Side-chain substitutions in a minibinder against a DinB family protein

The site on this DinB family protein from Planococcaceae poses a mixed chemical problem. Its helices present aromatic and aliphatic side chains, while the adjoining loops carry charges and exposed backbone. A binder has to cover the oily parts while compensating the polar groups for the water it displaces.

Target sequence: MMITRYLQNGLQGKYAHYQTDMLFNGLSWEMAGEKPEGSPHSVWELLFHMNYWQDFILAEMHEEKTESPEDLSESWPSSPFPSNEKEYTDAVTQFLKSLGRATQQASKDSLEEGLDGRKRTSADLLMVLINHNSYHAGQVVFARKLIGAWPPPDAEEKEE

Starting minibinder, 65 residues: PNIYKMTADEAYSYARALLADHLMNGSKAARAELYKVIARLRVVLKDDPGAQYILSKMQDAADDN

Here is the predicted structure of the unmutated complex.
Amino acid sequence: MMITRYLQNGLQGKYAHYQTDMLFNGLSWEMAGEKPEGSPHSVWELLFHMNYWQDFILAEMHEEKTESPEDLSESWPSSPFPSNEKEYTDAVTQFLKSLGRATQQASKDSLEEGLDGRKRTSADLLMVLINHNSYHAGQVVFARKLIGAWPPPDAEEKEE
Amino acid sequence: PNIYKMTADEAYSYARALLADHLMNGSKAARAELYKVIARLRVVLKDDPGAQYILSKMQDAADDN
Repeated sequence: MMITRYLQNGLQGKYAHYQTDMLFNGLSWEMAGEKPEGSPHSVWELLFHMNYWQDFILAEMHEEKTESPEDLSESWPSSPFPSNEKEYTDAVTQFLKSLGRATQQASKDSLEEGLDGRKRTSADLLMVLINHNSYHAGQVVFARKLIGAWPPPDAEEKEE
Repeated sequence: PNIYKMTADEAYSYARALLADHLMNGSKAARAELYKVIARLRVVLKDDPGAQYILSKMQDAADDN
């Protein structure tokens, strides 16, 4: 479907920013915890936050009962640093798996059907997710540039 | 209460309470105050798109009831 291609391209930031599924490539857990002057967040903080909202939005698409946060600070970690390498690599894996699930949702036949008796559809929620991921993808790139960790190794090999 | 002296967390908690009061009791006064708090929070949290989404959900709930 035409809308499927548009949503899947949007999820990857096509024509706007570096591919969303490669955004964290080549970054160590130690560097992810660096909070540079001029950036309000470390890459770790941004990754945690993006995971929180991506999974929140995906849960809403599956009509799981999601409670609005009691405190908006729940979407941010308590530290700019991951606790250890495993916590960081698990969070990157989580992000990529959830992005893959969102990509699959974009090809579902029920994409334009209302959810839980509301007018908001899975397509609307995918647009919220695209906007949220792309907004923070810009911040990730900027933070990585400030700490000297941009571009990722894969990007250095490309001829564009 | 003076919503402009509240922290973002305090104002958000207040907004949640106002929405609950409107939905439970039909309070038009609570709804009117809620719209003011939402408008304030949109400015305070302008750099937080997750918060903007939640505020939009609150507004839709108040609009529908």

All structures and binding effects described here come from computational prediction, and none has been measured in a laboratory. Each trial alters the incumbent, meaning the best design so far, and is compared with it.

Trial 1. Problem: If I introduce A to M at position 51, does predicted binding go down? Solution: Yes, it drops sharply. The binder's A51, in helix 3, only grazes target W53 and L72. With methionine there, the binder cannot be placed reliably, so there are no new contacts to explain the loss. The starting design remains the incumbent.

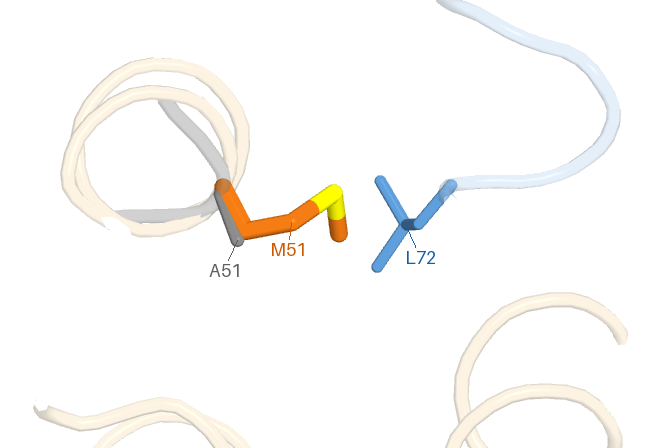
A to M at position 51 near target L72, overlaid on the earlier pose, with the old side chain gray, the new one orange and the target blue. Each close-up shows one of several predicted models, with close polar atoms joined by dashes; the text follows the consensus of the predictions, so the two can differ.

Trial 2. Problem: I only have budget for variants that improve binding. Does K to E at position 57 qualify? Solution: It doesn't; predicted binding goes down. The binder's K57, in helix 3, forms a salt bridge with target E60, although it also lies near the positive target R118. The variant's placement is uncertain, but reversing the charge probably turns that salt bridge into repulsion.

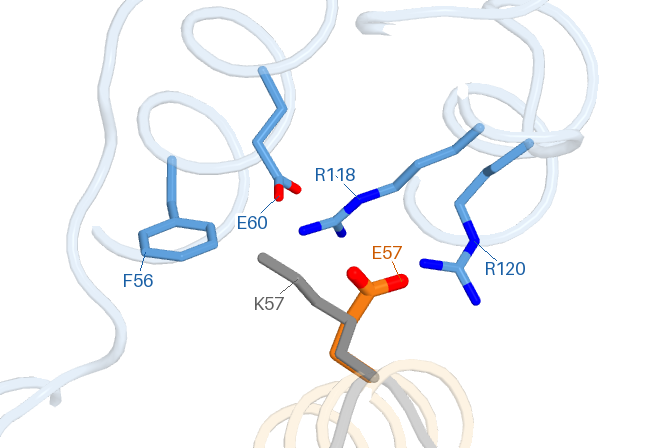
K to E at position 57, overlaid on the earlier pose, with target F56, E60, R118 and R120.

Trial 3. Problem: Can Y to F at position 12, together with Y to A at position 53, be regarded as beneficial? Solution: No, the pair is predicted to be highly detrimental. The binder's Y12, in helix 1, hydrogen-bonds to the backbone of target P69. Its Y53, in helix 3, lies against target F56, R120, L125 and V128 and hydrogen-bonds to E60. Phenylalanine lacks the hydroxyl and alanine the entire ring. No dependable complex emerges, and either loss could be responsible.

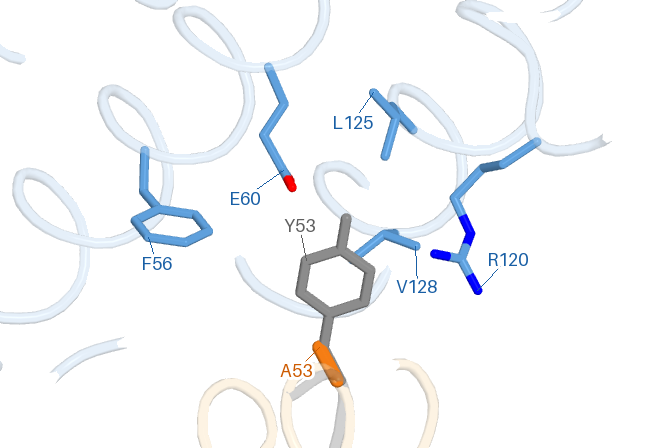
Y to A at position 53, overlaid on the earlier pose, with target F56, E60, R120, L125 and V128.

Trial 4. Problem: I'm deciding whether to order Y to Q at position 12. Does it bind better or worse than the incumbent? Solution: Much worse, according to the prediction. Besides making its hydrogen bond, the binder's Y12 rests against target P69, E70 and L72. The variant finds no settled position. Glutamine can still donate hydrogen bonds, but probably cannot reproduce the reach and broad face of tyrosine.

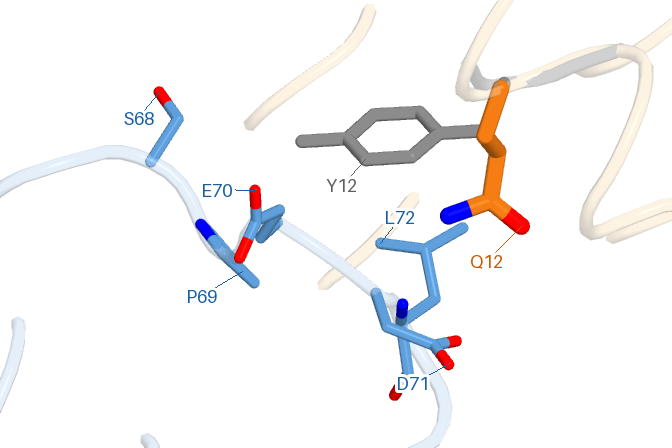
Y to Q at position 12, overlaid on the earlier pose, beside target S68 through L72.

Trial 5. Problem: Assess whether Y to W at position 12, with K to Y at position 57, damages binding. Solution: It does; modelled binding suffers badly. Tryptophan puts a larger ring without a hydroxyl where the binder's Y12 meets target P69, and tyrosine cannot keep the salt bridge from binder K57 to target E60. Both are plausible costs, but they are not separated here, and the variant's geometry is unreliable.

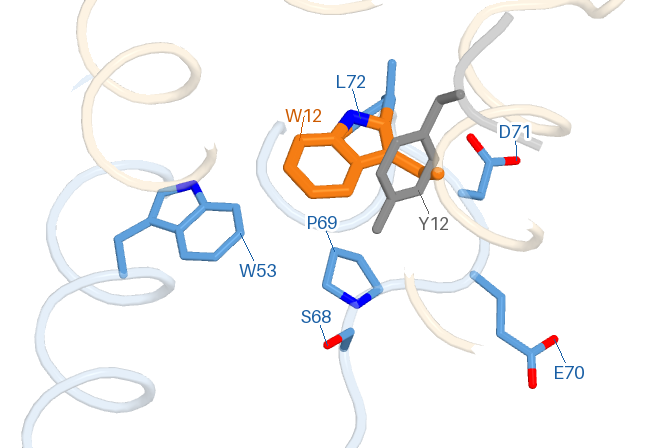
Y to W at position 12, with target W53 and S68 through L72.

Trial 6. Problem: If I introduce D to Q at position 9, does predicted binding go down? Solution: No, it goes up. The binder's D9, in helix 1, scarcely reaches target L72. Glutamine hydrogen-bonds to the backbone of target E70 and L72 and leans on D71. A longer, neutral amide probably suits this acidic loop better than a carboxylate. Binder L45 also gains contact with target L72, and binder I54 with target S68. The substitution is carried forward.

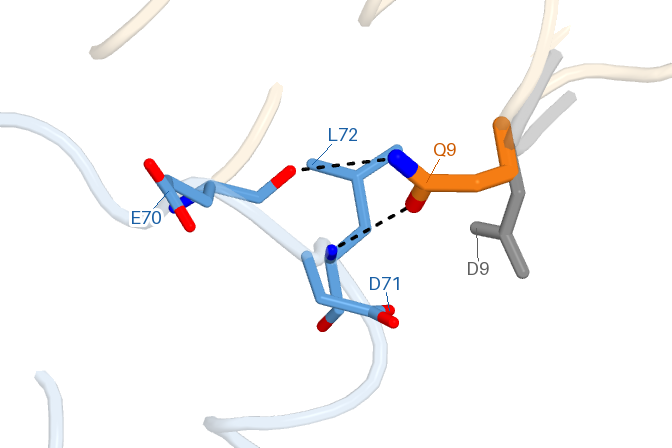
D to Q at position 9, with target E70, D71 and L72.

Trial 7. Problem: My budget covers only improvements. Does L to Q at position 45 qualify? Solution: It doesn't; computed binding goes down. The binder's L45, in helix 2, sits against target L72. Glutamine keeps that contact, but binder I54 loses touch with target S68. A polar amide is presumably a poorer neighbour for the target's leucine, even when it fits the space.

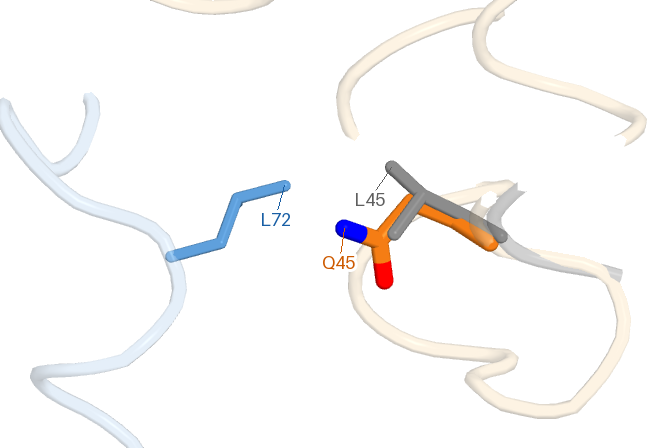
L to Q at position 45, beside target L72.

Trial 8. Problem: Can R to G at position 16 be regarded as beneficial for engaging the target? Solution: No, it is strongly detrimental in the model. The binder's R16, in helix 1, lies along target E70, whereas the variant has no trustworthy placement. Glycine removes a positive side chain beside an acidic loop and may also loosen the helix.

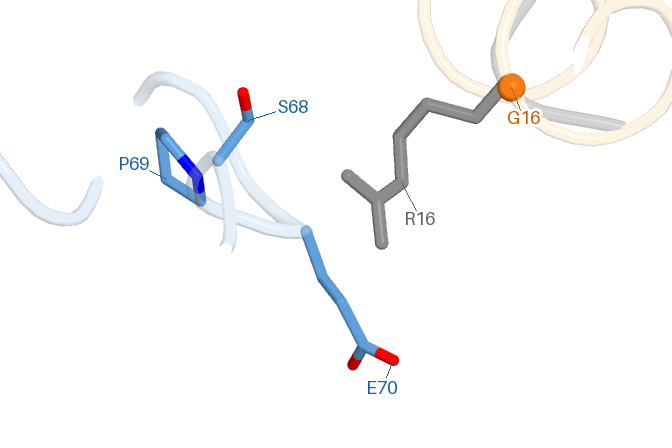
R to G at position 16, overlaid on the earlier pose, with target S68, P69 and E70.

Trial 9. Problem: I'm considering an order for R to M at position 16 with K to N at position 57. Is it better or worse than the incumbent? Solution: Far worse; predicted binding drops steeply. The binder's R16 meets target E70, and its K57 pairs with target E60. Both replacements are neutral, and no convincing complex results. Lost attraction to these acids is a reasonable explanation, though each substitution's share is unknown.

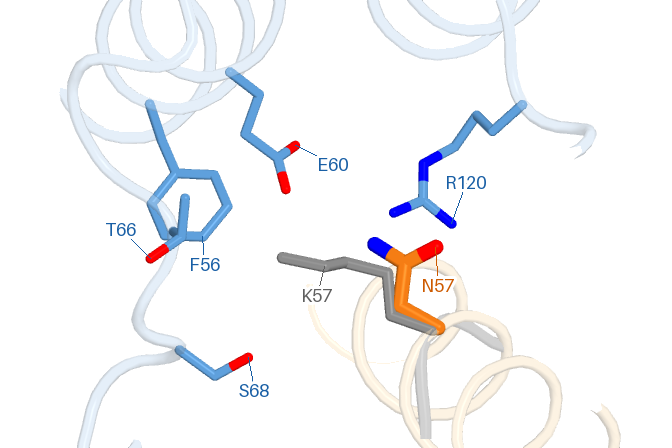
K to N at position 57, overlaid on the earlier pose, with target F56, E60, T66, S68 and R120.

Trial 10. Problem: Assess whether A to M at position 51 damages binding in the present incumbent. Solution: It doesn't; predicted binding improves. The binder's A51 has no lasting contact, while methionine reaches target W53 and L72, apparently filling a hydrophobic gap. The same substitution fares badly in trial 1, and the only difference is binder Q9. Its hold on the target loop may position the binder so that methionine fits. M51 joins the incumbent.

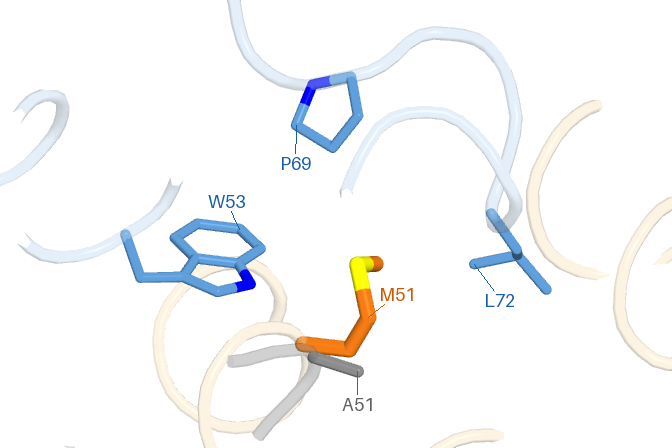
A to M at position 51, with target W53, P69 and L72.

Trial 11. Problem: If I introduce Q to R at position 9, does predicted binding go down? Solution: Yes, by a wide margin. The binder's Q9 hydrogen-bonds to the backbone of target E70 and L72, whereas arginine merely brushes target D71, L72 and S73. Binder Y12 also loses contact with target E70. Hydrogen-bond geometry seems to matter more here than complementary charge.

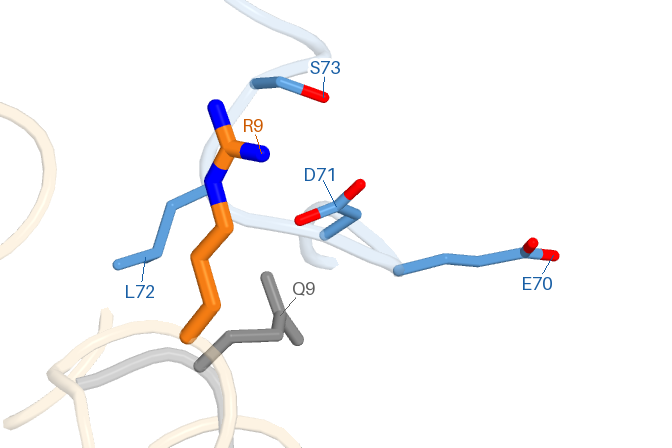
Q to R at position 9, with target E70, D71, L72 and S73.

Trial 12. Problem: I can only pay for better binders. Does D to E at position 48 with Y to F at position 53 qualify? Solution: It doesn't; expected binding falls heavily. The binder's loop residue D48 only skims target H49 and W76. Its Y53 lies in a largely hydrophobic patch and gives target E60 a hydrogen bond that phenylalanine cannot make. The missing hydroxyl is a plausible cause, but the substitutions come together and the variant cannot be positioned with confidence.

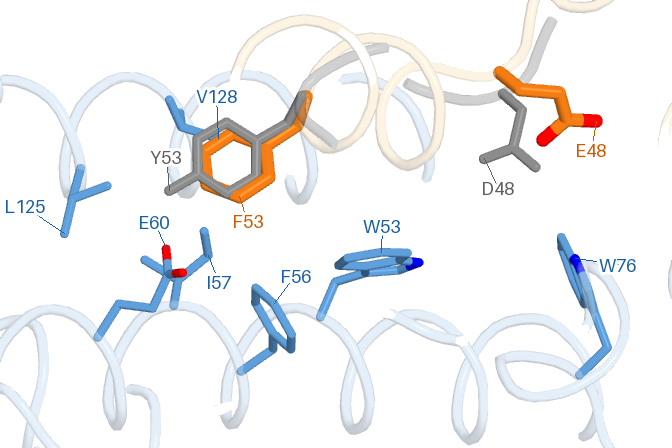
Y to F at position 53 and D to E at position 48, overlaid on the earlier pose, with target residues including W53, F56, E60 and W76.

Trial 13. Problem: Can R to K at position 31 with D to E at position 48 be regarded as beneficial? Solution: Yes, the pair is predicted to be beneficial. Binder position 31, in helix 2, makes no steady contact with either side chain. Binder E48, one methylene longer than aspartate, now rests on target W76 and hydrogen-bonds to it. That suggests E48 helps, and points to F53 as the liability in trial 12, though neither is tested alone. K31 and E48 are both carried forward.

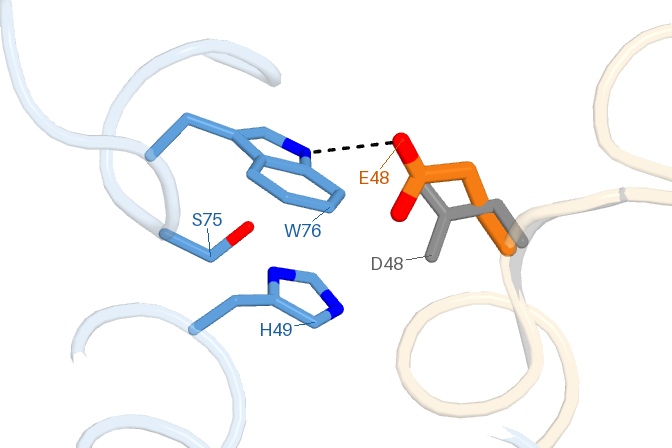
D to E at position 48, with target H49, S75 and W76.

Trial 14. Problem: I'm deciding whether to order M to E at position 24. Does it bind better or worse than the incumbent? Solution: Neither; predicted binding is about the same. This position in the binder's helix 1 has no persistent target contact before or after, which probably explains why the added charge matters little. The incumbent keeps M24.

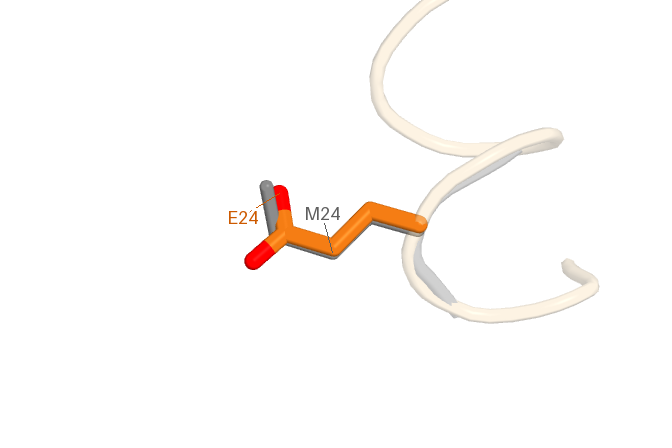
M to E at position 24, with no target residue near enough to draw.

Trial 15. Problem: Assess whether A to E at position 29 damages binding. Solution: It doesn't; modelled binding is stable. Neither alanine nor glutamate engages the target from this part of the binder's helix 2, so the larger, charged side chain appears to be tolerated without contributing. It is not carried forward.

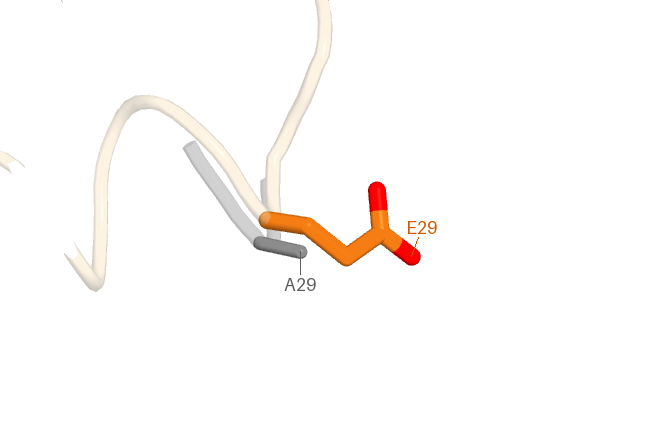
A to E at position 29, with no target residue in drawing range.

Trial 16. Problem: If I introduce Q to M at position 9, does predicted binding go down? Solution: Yes, it drops greatly. Methionine is similar in size to the binder's Q9 but cannot replace its hydrogen bonds to the backbone of target E70 and L72. The binder adopts a different pose, with M9 against target V92 and L96. This suggests that the amide helps specify where the binder sits.

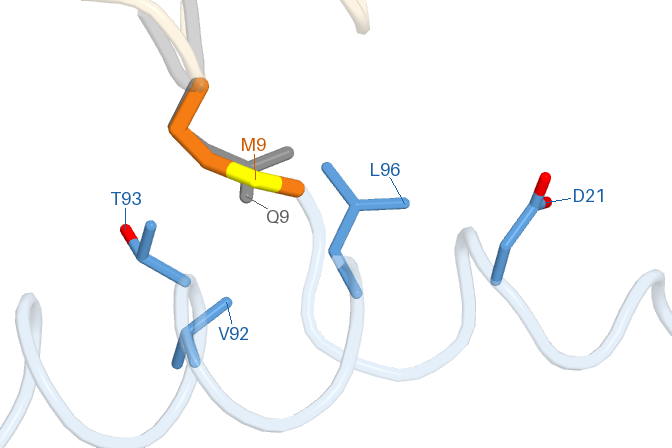
Q to M at position 9, with the old binder overlaid on the new pose near target D21, V92, T93 and L96.

Trial 17. Problem: I only have budget for gains in binding. Does P to N at position 49 qualify? Solution: It doesn't; predicted binding is far weaker. The binder's P49, at the start of helix 3, nestles against target H132 and Y135, while the variant has no well-defined placement. Asparagine probably sacrifices both proline's fit against these aromatic rings and its restraint on the backbone.

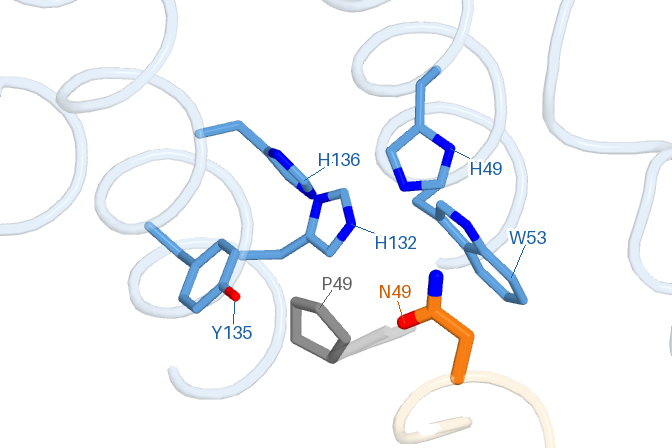
P to N at position 49, overlaid on the earlier pose, with target H49, W53, H132, Y135 and H136.

Trial 18. Problem: Can D to Y at position 47 be regarded as beneficial for engaging the target? Solution: No, it is predicted to be detrimental. The binder's loop residue D47 makes only glancing contact with target Y135, and tyrosine does no more despite its size. The contacts do not explain the decline.

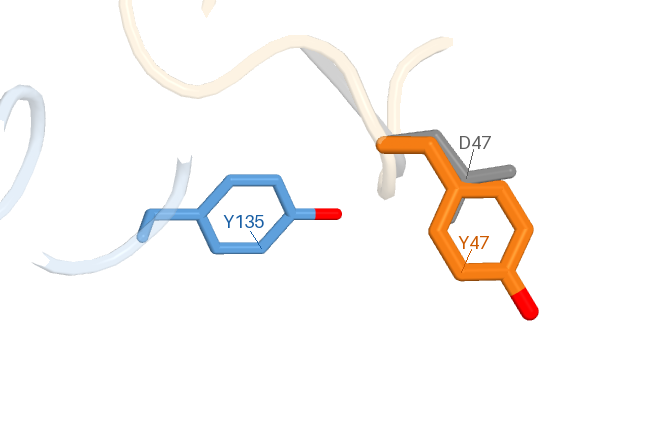
D to Y at position 47, beside target Y135.

Trial 19. Problem: I'm weighing an order for L to G at position 45 with E to W at position 48. Is it better or worse than the incumbent? Solution: Much worse; computed binding drops sharply. Glycine gives up the contact between binder L45 and target L72. Tryptophan spreads across target H49, W53 and W76 but lacks glutamate's hydrogen bond to W76. Binder Y53 gains contact with target E60, while binder M51 parts from target W53. The added bulk apparently fails to offset the losses, though neither substitution can be blamed alone.

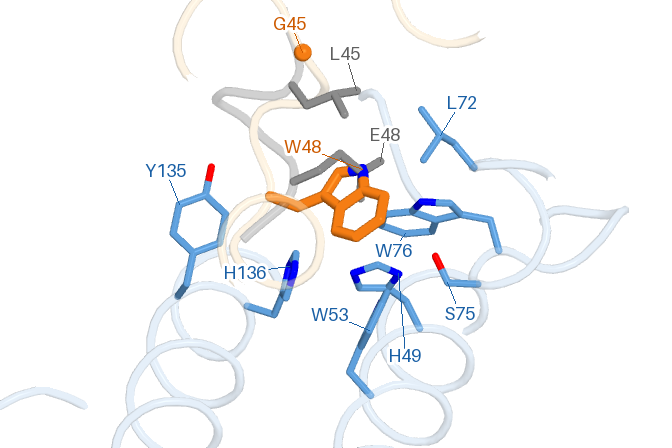
E to W at position 48 and L to G at position 45, with target residues including H49, W53, L72 and W76.

The best design overall is the incumbent from trial 13. It carries D to Q at position 9, R to K at position 31, D to E at position 48 and A to M at position 51. It is predicted to bind far better than the start, and its interface is modelled with confidence.

Final sequence: PNIYKMTAQEAYSYARALLADHLMNGSKAAKAELYKVIARLRVVLKDEPGMQYILSKMQDAADDN

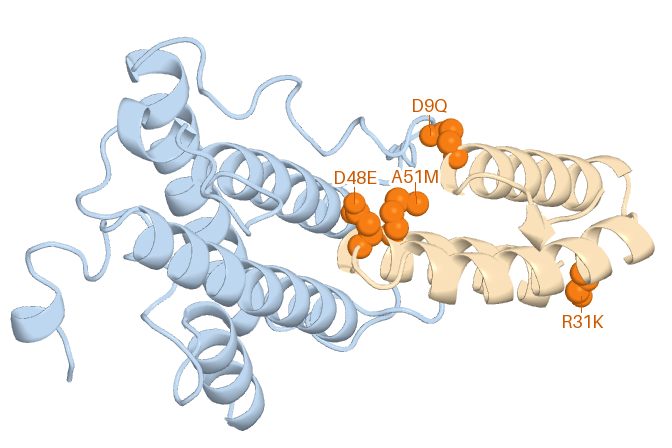
The whole final complex, with the target pale blue, the binder pale orange and side chains that differ from the start as orange spheres.

Along the target loop from P69 to L72, the predictions favor a binder that hydrogen-bonds to the backbone. In helix 1, that means glutamine at position 9, tyrosine at 12 and arginine at 16, which also forms a salt bridge with target E70 in the final model. Aspartate, arginine and methionine all rank below glutamine at position 9.

For the nonpolar surface, they favor binder L45 against target L72, binder P49 against target H132 and Y135, and, once Q9 is present, binder M51 against target W53 and L72. Binder Y53 covers the patch around target F56 while hydrogen-bonding to target E60, which also pairs with binder K57. Binder E48 appears to suit target W76. Binder I54 rests on target W53 and F56, and binder D60 pairs with target R120, but neither position is varied.

The predictions argue against reversing the charge at binder position 57, putting glycine at 16, or placing polar amides at 12, 45 or 49. Variants with larger aromatics at 12, 47 or 48 also rank lower, though only position 47 is tested that way alone, and glutamate at the noncontacting positions 24 and 29 brings no predicted gain.